The starting design was an 87-residue minibinder that laid its first helix across the strands of a bacterial holo-[acyl-carrier-protein] synthase, with its own first strand alongside. All structures here were computed, and every gain or loss in binding is an estimate rather than a measurement.

Target: MDILGHGIDVIDIGRIGKLMAGSEDFLSGWFTSRELAALEARGSQSRVVGGRIAAKEAVAKALGSGFAGEVSWQDIEIPATNAGAPTVELSGGAAELARSLGITKFVVSISHSRTVAVASAIAVGSTTAIPSQRT

Starting binder: MREFTEANYEEMIRILTNIIHDRAENGAVEITMLPVQDGKIVLVAIRYYIKIGEGIYTRYIEFYRFTVDDKGRLIKEFLGVRIKIVN

Predicted complex (target, then binder):
Amino acid sequence: MDILGHGIDVIDIGRIGKLMAGSEDFLSGWFTSRELAALEARGSQSRVVGGRIAAKEAVAKALGSGFAGEVSWQDIEIPATNAGAPTVELSGGAAELARSLGITKFVVSISHSRTVAVASAIAVGSTTAIPSQRT
Amino acid sequence: MREFTEANYEEMIRILTNIIHDRAENGAVEITMLPVQDGKIVLVAIRYYIKIGEGIYTRYIEFYRFTVDDKGRLIKEFLGVRIKIVN
Repeated sequence: MDILGHGIDVIDIGRIGKLMAGSEDFLSGWFTSRELAALEARGSQSRVVGGRIAAKEAVAKALGSGFAGEVSWQDIEIPATNAGAPTVELSGGAAELARSLGITKFVVSISHSRTVAVASAIAVGSTTAIPSQRT
Repeated sequence: MREFTEANYEEMIRILTNIIHDRAENGAVEITMLPVQDGKIVLVAIRYYIKIGEGIYTRYIEFYRFTVDDKGRLIKEFLGVRIKIVN
């Protein structure tokens, strides 16, 4: 399997905390209902929120799209963390784009301290090119 | 050298995330990954800055090489660092 894209993002946790305090709707712009429930069950800590936002950004960069066109924040889910590495679930435009690029999996890592959260993502898979032809 | 498996990529990205995290507490960090030799070698550059005076910074670019040995183990090699004072 090959690396087809990569991205990183660094988030200021203090800034996330201020944004959360300033708007009750802040998290709904970034997260699905499933993600919101998982974050709320863990107390919606700004460190955890920041890590998940950084992970979505890193994945979007690894896709090569950012959050433009058919790719939205909710298309990239980072499910509740367990003891293993974070996982990525794609839907909608993000899933379609990943499939078109031959991406079969994302490998993601998140690290955070009191001040910063960092996420790194690698898109892996195989390039399969099928020429588009009109006859 | 062997091709990277999914487990090798998971280990590599975990190592890189920890390095980036340690550097990011000093300021902005940038990373470049370059697969070469049909993806059997991944070259990585990590760029960051440390303030050493008013408007004066030291720019670091650290270089790493990742491979997988014949036993399937991820091998990290630090290739060196380029350092420049900027103002």

At one end of the helix, binder Glu6 formed a salt bridge with target Lys105. Binder Tyr9, Ile13 and Ile20 followed a largely hydrophobic path over target Ile3, Val124, Val107, Ile122, Val118 and Ile8, while binder Thr17 and His21 hydrogen-bonded to target Ser120 and Ser111, respectively. From the strand, binder Met33 made a backbone hydrogen bond to target His6. Each variant was built on the best binder so far, the template.

## Variant 1

Grafting tyrosine 9 to isoleucine, isoleucine 31 to asparagine, isoleucine 61 to threonine and isoleucine 83 to lysine onto the starting design improved its predicted grip. Binder Ile9 gave up the tyrosine's hydrogen bond to the target Met1 backbone and its contact with Ile3, but reached target Val107 and Ile122, an aliphatic patch that plausibly suited a branched side chain. Binder Asn31 still touched target Ile8, and positions 61 and 83 lay off the interface. All four edits entered the template.

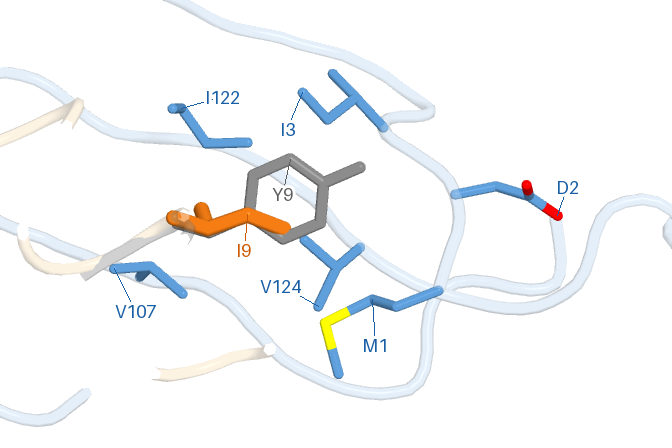
Tyrosine 9 to isoleucine near target Met1, Val107 and Ile122, with the old side chain gray, the new one orange and target residues blue. Only one of the repeated predictions is pictured each time, with dashes for its possible hydrogen bonds; the discussion ignores those that don't recur across predictions.

## Variant 2

With isoleucine 9 to tyrosine, valine 29 to threonine and asparagine 31 to isoleucine, the modelled interaction was weakened. Binder Tyr9 recovered its hydrogen bond but left target Val107 and Ile122, and binder Thr17 lost a hydrogen bond to target Ser109. Contacts at positions 29 and 31 were unchanged, which cast suspicion on the tyrosine. The template stayed.

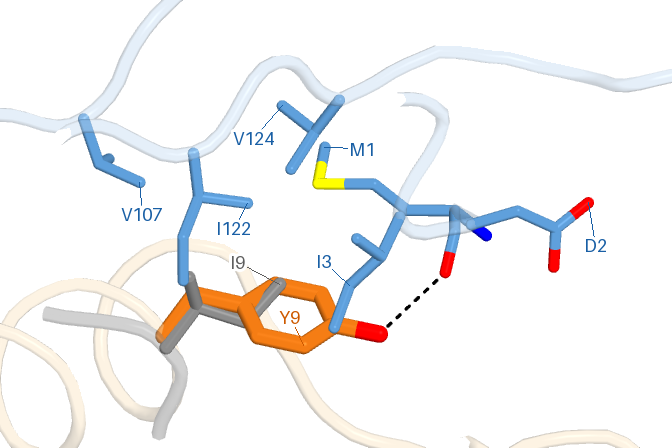
Isoleucine 9 to tyrosine among target Met1, Ile3, Val107 and Ile122.

## Variant 3

As a result of arginine 14 to leucine, alanine 24 to tryptophan and methionine 33 to serine, predicted affinity decreased. Binder Trp24 added contact with target Val116, and position 14 remained peripheral. Binder Ser33 hydrogen-bonded to target His6 and touched Ile8, but lacked the methionine's reach to Ile3 and Ile122. That lost hydrophobic cover may have outweighed the gains, and the edits were dropped.

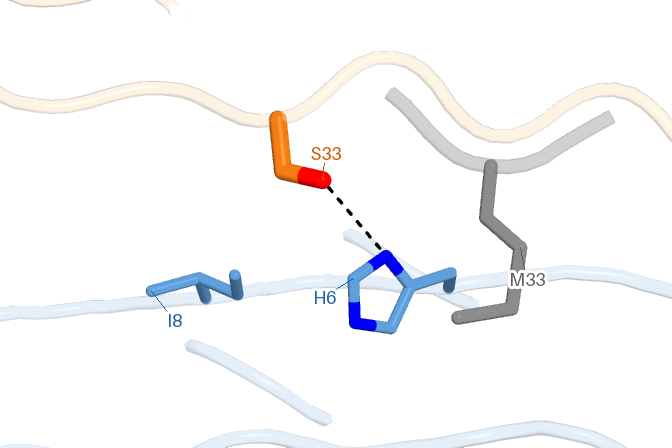
Methionine 33 to serine beside target His6 and Ile8, with the old binder laid onto the new pose.

## Variant 4

Glutamate 10 to arginine, methionine 12 to arginine and isoleucine 13 to methionine sent predicted binding far below the template's. No reliable pose emerged. Binder Ile13 had nestled among target Val107, Ser109, Ser120 and Ile122, where a longer chain may not have fitted, though the new positive charges could also have been responsible. None was kept.

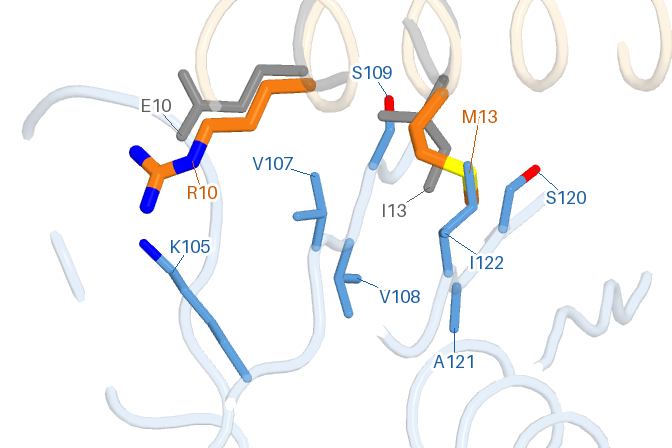
Isoleucine 13 to methionine and glutamate 10 to arginine near target Lys105, Val107 and Ile122, with the variant laid onto the earlier pose.

## Variant 5

Adding threonine 17 to isoleucine, glutamate 30 to glutamine and asparagine 31 to histidine greatly loosened the predicted grip. Binder Ile17 touched more of the sheet but could not replace the threonine's hydrogen bonds to target Ser109 and Ser120, probably leaving those hydroxyls poorly satisfied. Binder positions 30 and 31 also slipped off target Ile8, and binder Met33 lost its backbone hydrogen bond. The template stood.

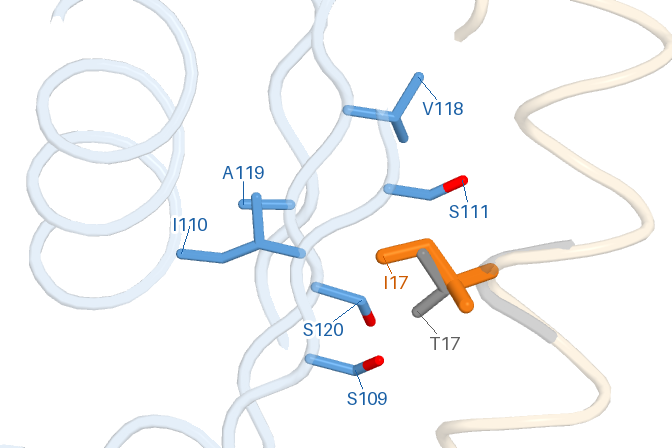
Threonine 17 to isoleucine over target Ser109, Val118 and Ser120.

## Variant 6

In the variant with glutamate 3 to alanine and isoleucine 20 to tyrosine, the computed interaction was severely weakened. The binder could not be placed with confidence. Its Glu3 had only grazed target Met1, whereas its Ile20 had rested against target Ile8 and Val118, so a bulky, polar-tipped ring there was the likelier problem. Both edits were discarded.

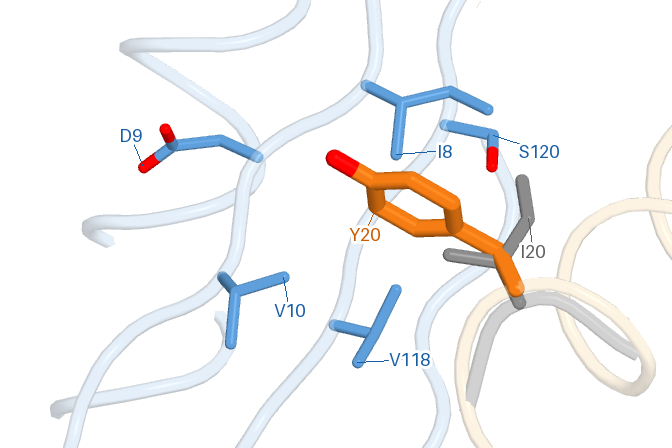
Isoleucine 20 to tyrosine beside target Ile8, Val10 and Val118.

## Variant 7

Following glutamate 3 to arginine, isoleucine 9 to leucine and isoleucine 13 to proline, expected affinity fell. Binder Arg3 gained a salt bridge with target Asp2, but binder Leu9 lost target Val107 and Ile122, and binder Pro13 covered less of the sheet. Proline may also have distorted the helix, since binder Thr17, a turn away, lost its hydrogen bonds. The template was retained.

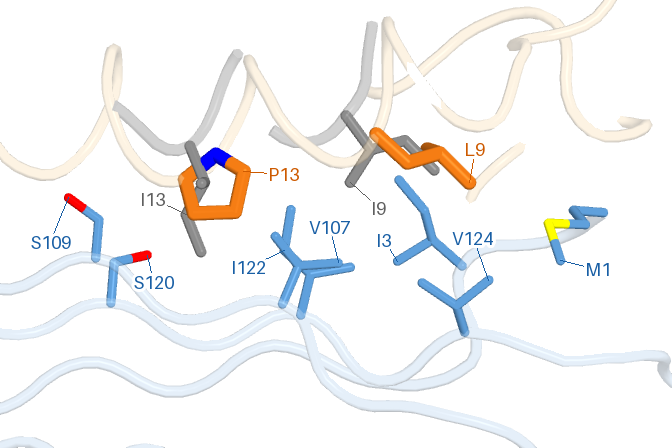
Isoleucine 13 to proline and isoleucine 9 to leucine against target Ile3, Val107, Ile122 and Val124.

## Variant 8

Isoleucine 13 to valine and proline 35 to valine put predicted binding far above the template's. Binder Val13 kept nearly all the isoleucine's partners, releasing only target Ala121. Binder Val35 made no steady contact, but its neighbours Thr32 and Leu34 now met target Ile8 and His6, respectively. A smaller residue may have seated the helix better, and removing proline may have regularized the strand. Still, binder Thr17 and Met33 each lost a hydrogen bond, and the contacts hardly explained so large a gain. Both edits were carried forward.

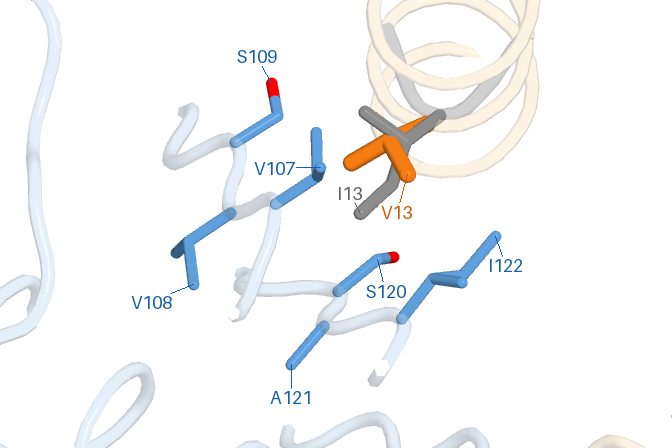
Isoleucine 13 to valine among target Val107, Ser109, Ser120 and Ile122.

## Variant 9

Grafting on glutamate 6 to leucine, isoleucine 9 to tyrosine, valine 13 to tyrosine and histidine 21 to threonine sharply loosened the modelled grip. No dependable pose remained. The edits removed the charge paired with target Lys105, put rings where compact side chains had sat, and replaced the histidine that had spanned target Ser111 to Ser113. Any of these might have sufficed, and none was adopted.

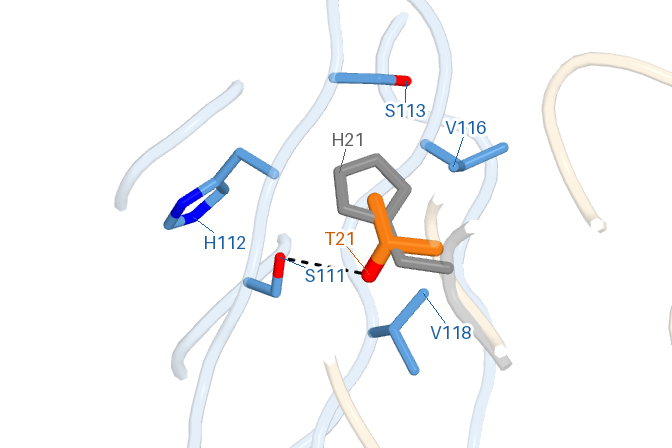
Histidine 21 to threonine near target Ser111, His112 and Ser113.

## Variant 10

With asparagine 31 to isoleucine, threonine 32 to serine and glutamate 54 to aspartate, the predicted interaction was strengthened. Binder Ile31 packed against target Ile8, where the asparagine had lost steady contact, while binder Ser32 eased away and Asp54 stayed off the interface. Binder Met33 also reached target Ile8, and binder Val35 gained contact with target Ile3 and a backbone hydrogen bond to His6. The strand seemed to have settled into a better fit, and this became the template.

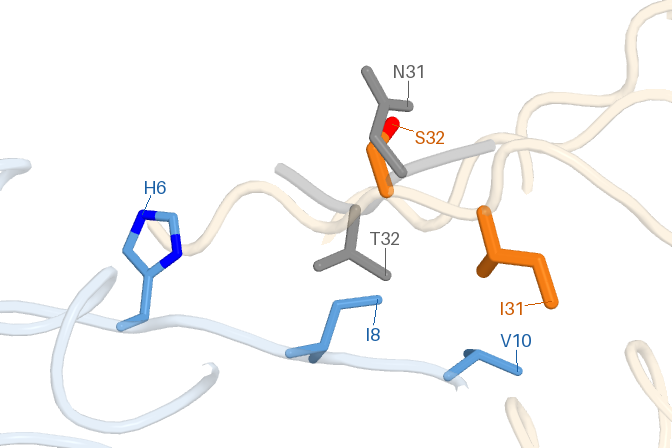
Threonine 32 to serine and asparagine 31 to isoleucine beside target His6, Ile8 and Val10.

## Variant 11

As a result of glutamate 3 to serine, glutamate 6 to arginine and isoleucine 20 to lysine, computed affinity dropped steeply. The model offered no convincing pose. In the old arrangement, binder Arg6 would have faced a like charge in target Lys105, and binder Lys20 would have brought a charge against hydrophobic target Ile8 and Val118. The template was unchanged.

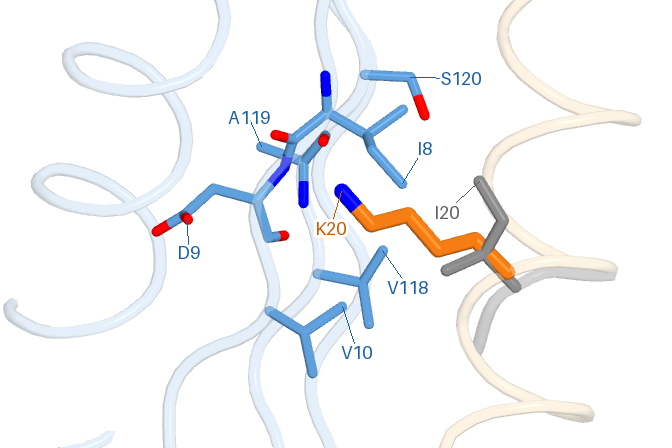
Isoleucine 20 to lysine near target Ile8 and Val118, with the variant laid onto the earlier pose.

## Variant 12

Isoleucine 31 to methionine, methionine 33 to glycine and leucine 34 to alanine left predicted binding far lower. Binder Met31 still met target Ile8, but binder Gly33 offered only a backbone hydrogen bond to target His6. Binder Val35 and Gln37 lost their hydrogen bonds to the target, suggesting that the trimmed, more flexible strand no longer held its place. The edits were set aside.

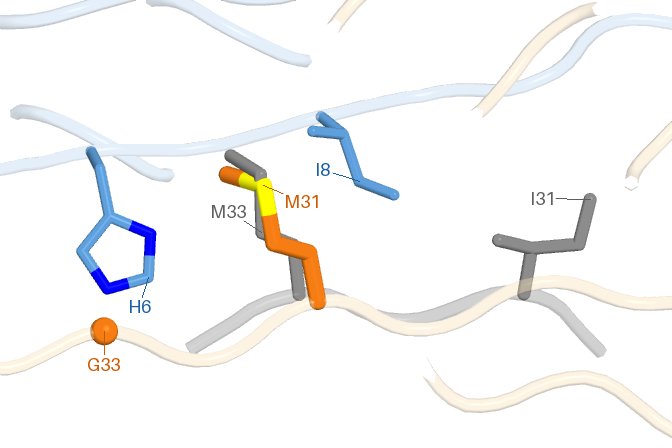
Methionine 33 to glycine and isoleucine 31 to methionine by target His6 and Ile8, with the old binder laid onto the new pose.

## Variant 13

Introducing serine 32 to alanine and glutamine 37 to leucine greatly loosened the expected grip. Binder Ser32 had only brushed target Ile8, but binder Gln37 had hydrogen-bonded to the target Ile3 backbone, which a leucine side chain cannot do. Binder Ile9 and Val35 also came away from target Ile3, so the amide may have anchored this corner. Neither edit was kept.

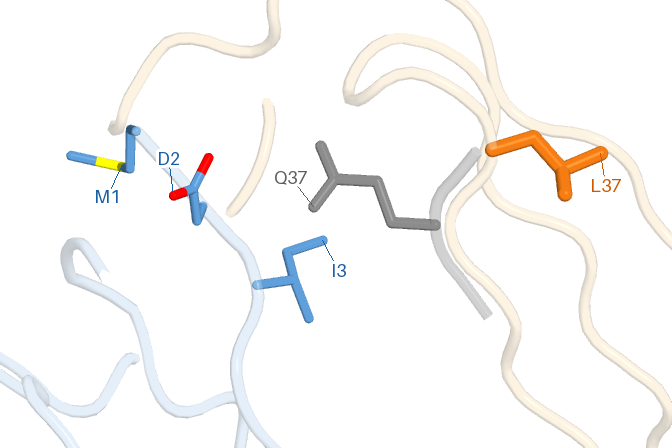
Glutamine 37 to leucine near target Met1, Asp2 and Ile3.

## Variant 14

In the variant with glutamate 6 to glutamine, glutamate 25 to glutamine, leucine 34 to isoleucine and glutamine 37 to asparagine, the modelled interaction was much weakened. Binder Gln6 reduced the salt bridge with target Lys105 to a hydrogen bond, and binder Gln25 lost the hydrogen bond to target Ser113. Binder Asn37 was apparently too short to reach target Ile3, and binder Ile34 and Val35 lost touch with target His6. These conservative edits probably added up, and the template stayed.

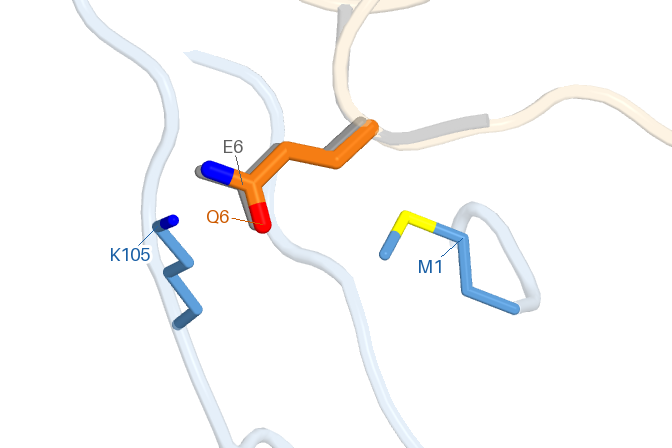
Glutamate 6 to glutamine beside target Met1 and Lys105.

## Variant 15

After glutamate 10 to asparagine, leucine 16 to phenylalanine, glutamate 25 to asparagine and valine 42 to threonine, predicted affinity decreased. Binder Asn10 and Asn25 kept their partners, target Val107 and Ser113, and binder Phe16 gained packing against target Ser120 and Ile122. Binder Thr42 drew back from target Ile3 and binder Thr17 from target Ile110, but the contacts gave no clear explanation. The edits were not retained.

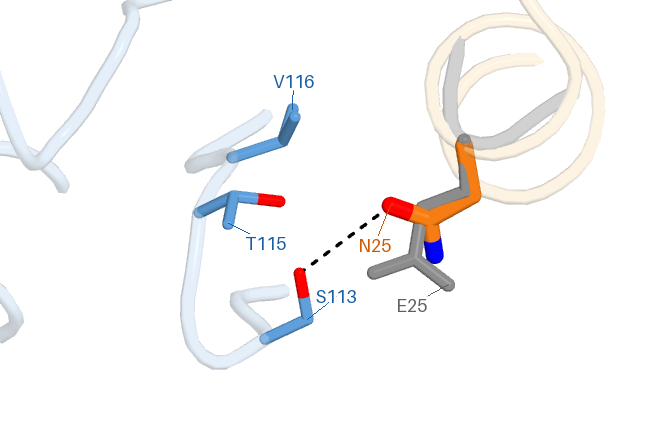
Glutamate 25 to asparagine near target Ser113, Thr115 and Val116.

## Variant 16

Glutamate 6 to phenylalanine, glutamate 10 to valine, valine 35 to isoleucine and glutamine 37 to phenylalanine brought computed binding down. Binder Phe6 spread onto target Val107 and Val124, binder Val10 kept target Val107, and binder Ile35 reached target Ile122. However, the salt bridge with target Lys105 was gone, and binder Phe37 lay against target Asp2 and Ile3 without a hydrogen bond. Extra packing apparently did not repay those polar losses, and the template stood.

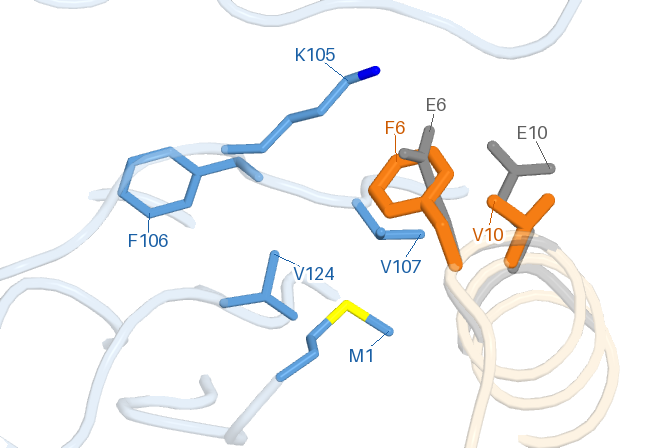
Glutamate 6 to phenylalanine and glutamate 10 to valine over target Lys105, Val107 and Val124.

## Variant 17

Grafting valine 13 to phenylalanine and serine 32 to tyrosine onto the template drastically loosened its predicted grip. No trustworthy pose was found. Binder Ser32 had been marginal, whereas Val13 had sat tightly against the target sheet, where a ring probably lacked room. Both edits were dropped.

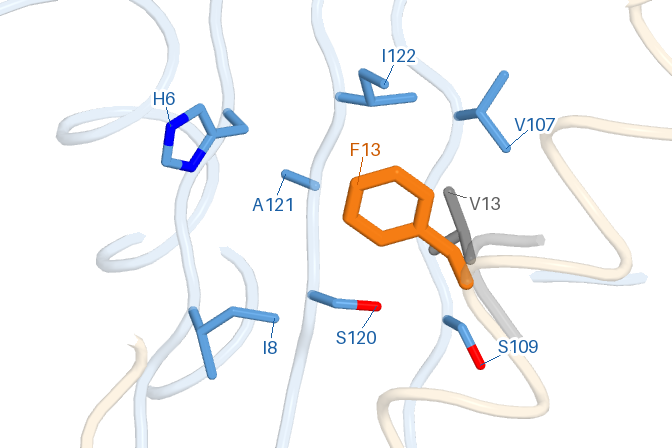
Valine 13 to phenylalanine among target Val107, Ser109, Ser120 and Ile122.

## Variant 18

With threonine 5 to serine, glutamate 6 to arginine, isoleucine 9 to tyrosine and leucine 16 to histidine, the predicted interaction was severely weakened. The pose was again uncertain. Binder positions 5 and 16 had scarcely touched the target, so the likelier causes were charge reversal opposite target Lys105 and loss of the isoleucine's fit against target Val107 and Ile122. The template was kept.

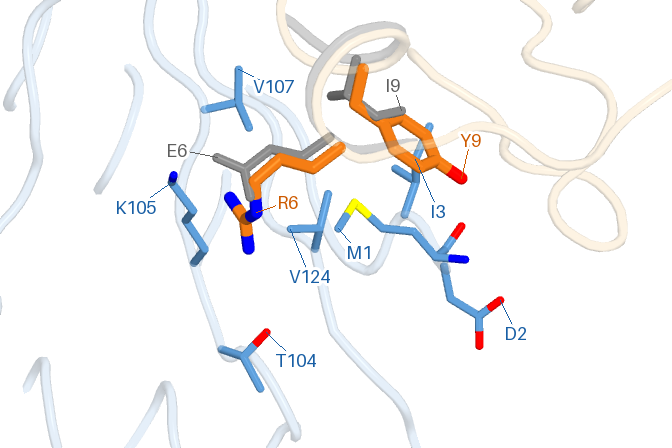
Isoleucine 9 to tyrosine and glutamate 6 to arginine near target Ile3, Lys105 and Val107, with the variant laid onto the earlier pose.

## The best design and what the target wants

Variant 10 was the best overall, with a confidently modelled interface and predicted binding far above that of the start.

Final binder: MREFTEANIEEMVRILTNIIHDRAENGAVEISMLVVQDGKIVLVAIRYYIKIGDGIYTRYTEFYRFTVDDKGRLIKEFLGVRKKIVN

It carried Ile9, Val13, Ser32, Val35, Asp54, Thr61 and Lys83, with position 31 restored to isoleucine.

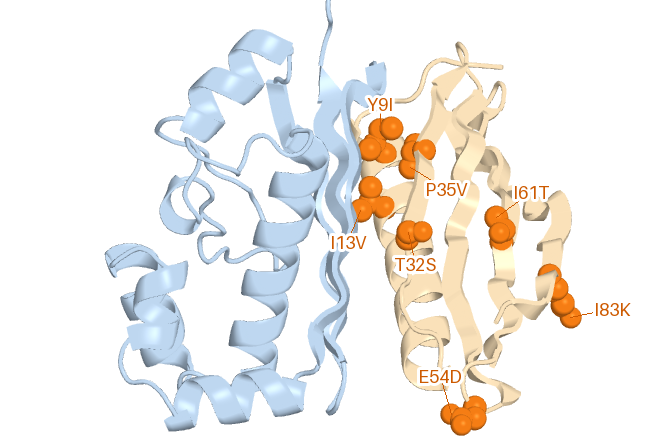
The final complex, with the target pale blue, the binder pale orange and side chains that differ from the start as orange spheres.

Because edits always came in groups, preferences at single positions remain inferences. Along the binder helix, the predictions favored compact, branched hydrophobes: Ile9 against target Ile3, Val107, Ile122 and Val124, Val13 close against the sheet, and Ile20 against target Ile8 and Val118. They also favored polar partners among these, with binder Glu6 opposite target Lys105, binder Thr17 bonding to target Ser120, and binder His21 and Glu25 at target Ser111 and Ser113.

Along the first strand and its preceding loop, the predictions favored binder Ile31 and Met33 covering target Ile8, binder Val35 making a backbone hydrogen bond to target His6, and binder Gln37 reaching the target Ile3 backbone. They disfavored aromatic rings at binder positions 9, 13 and 20, anything larger than isoleucine at 13, positive charge at 6 or 20, a truncated side chain at 33, and trading the polar contacts at 6, 17 or 37 for more hydrophobic surface.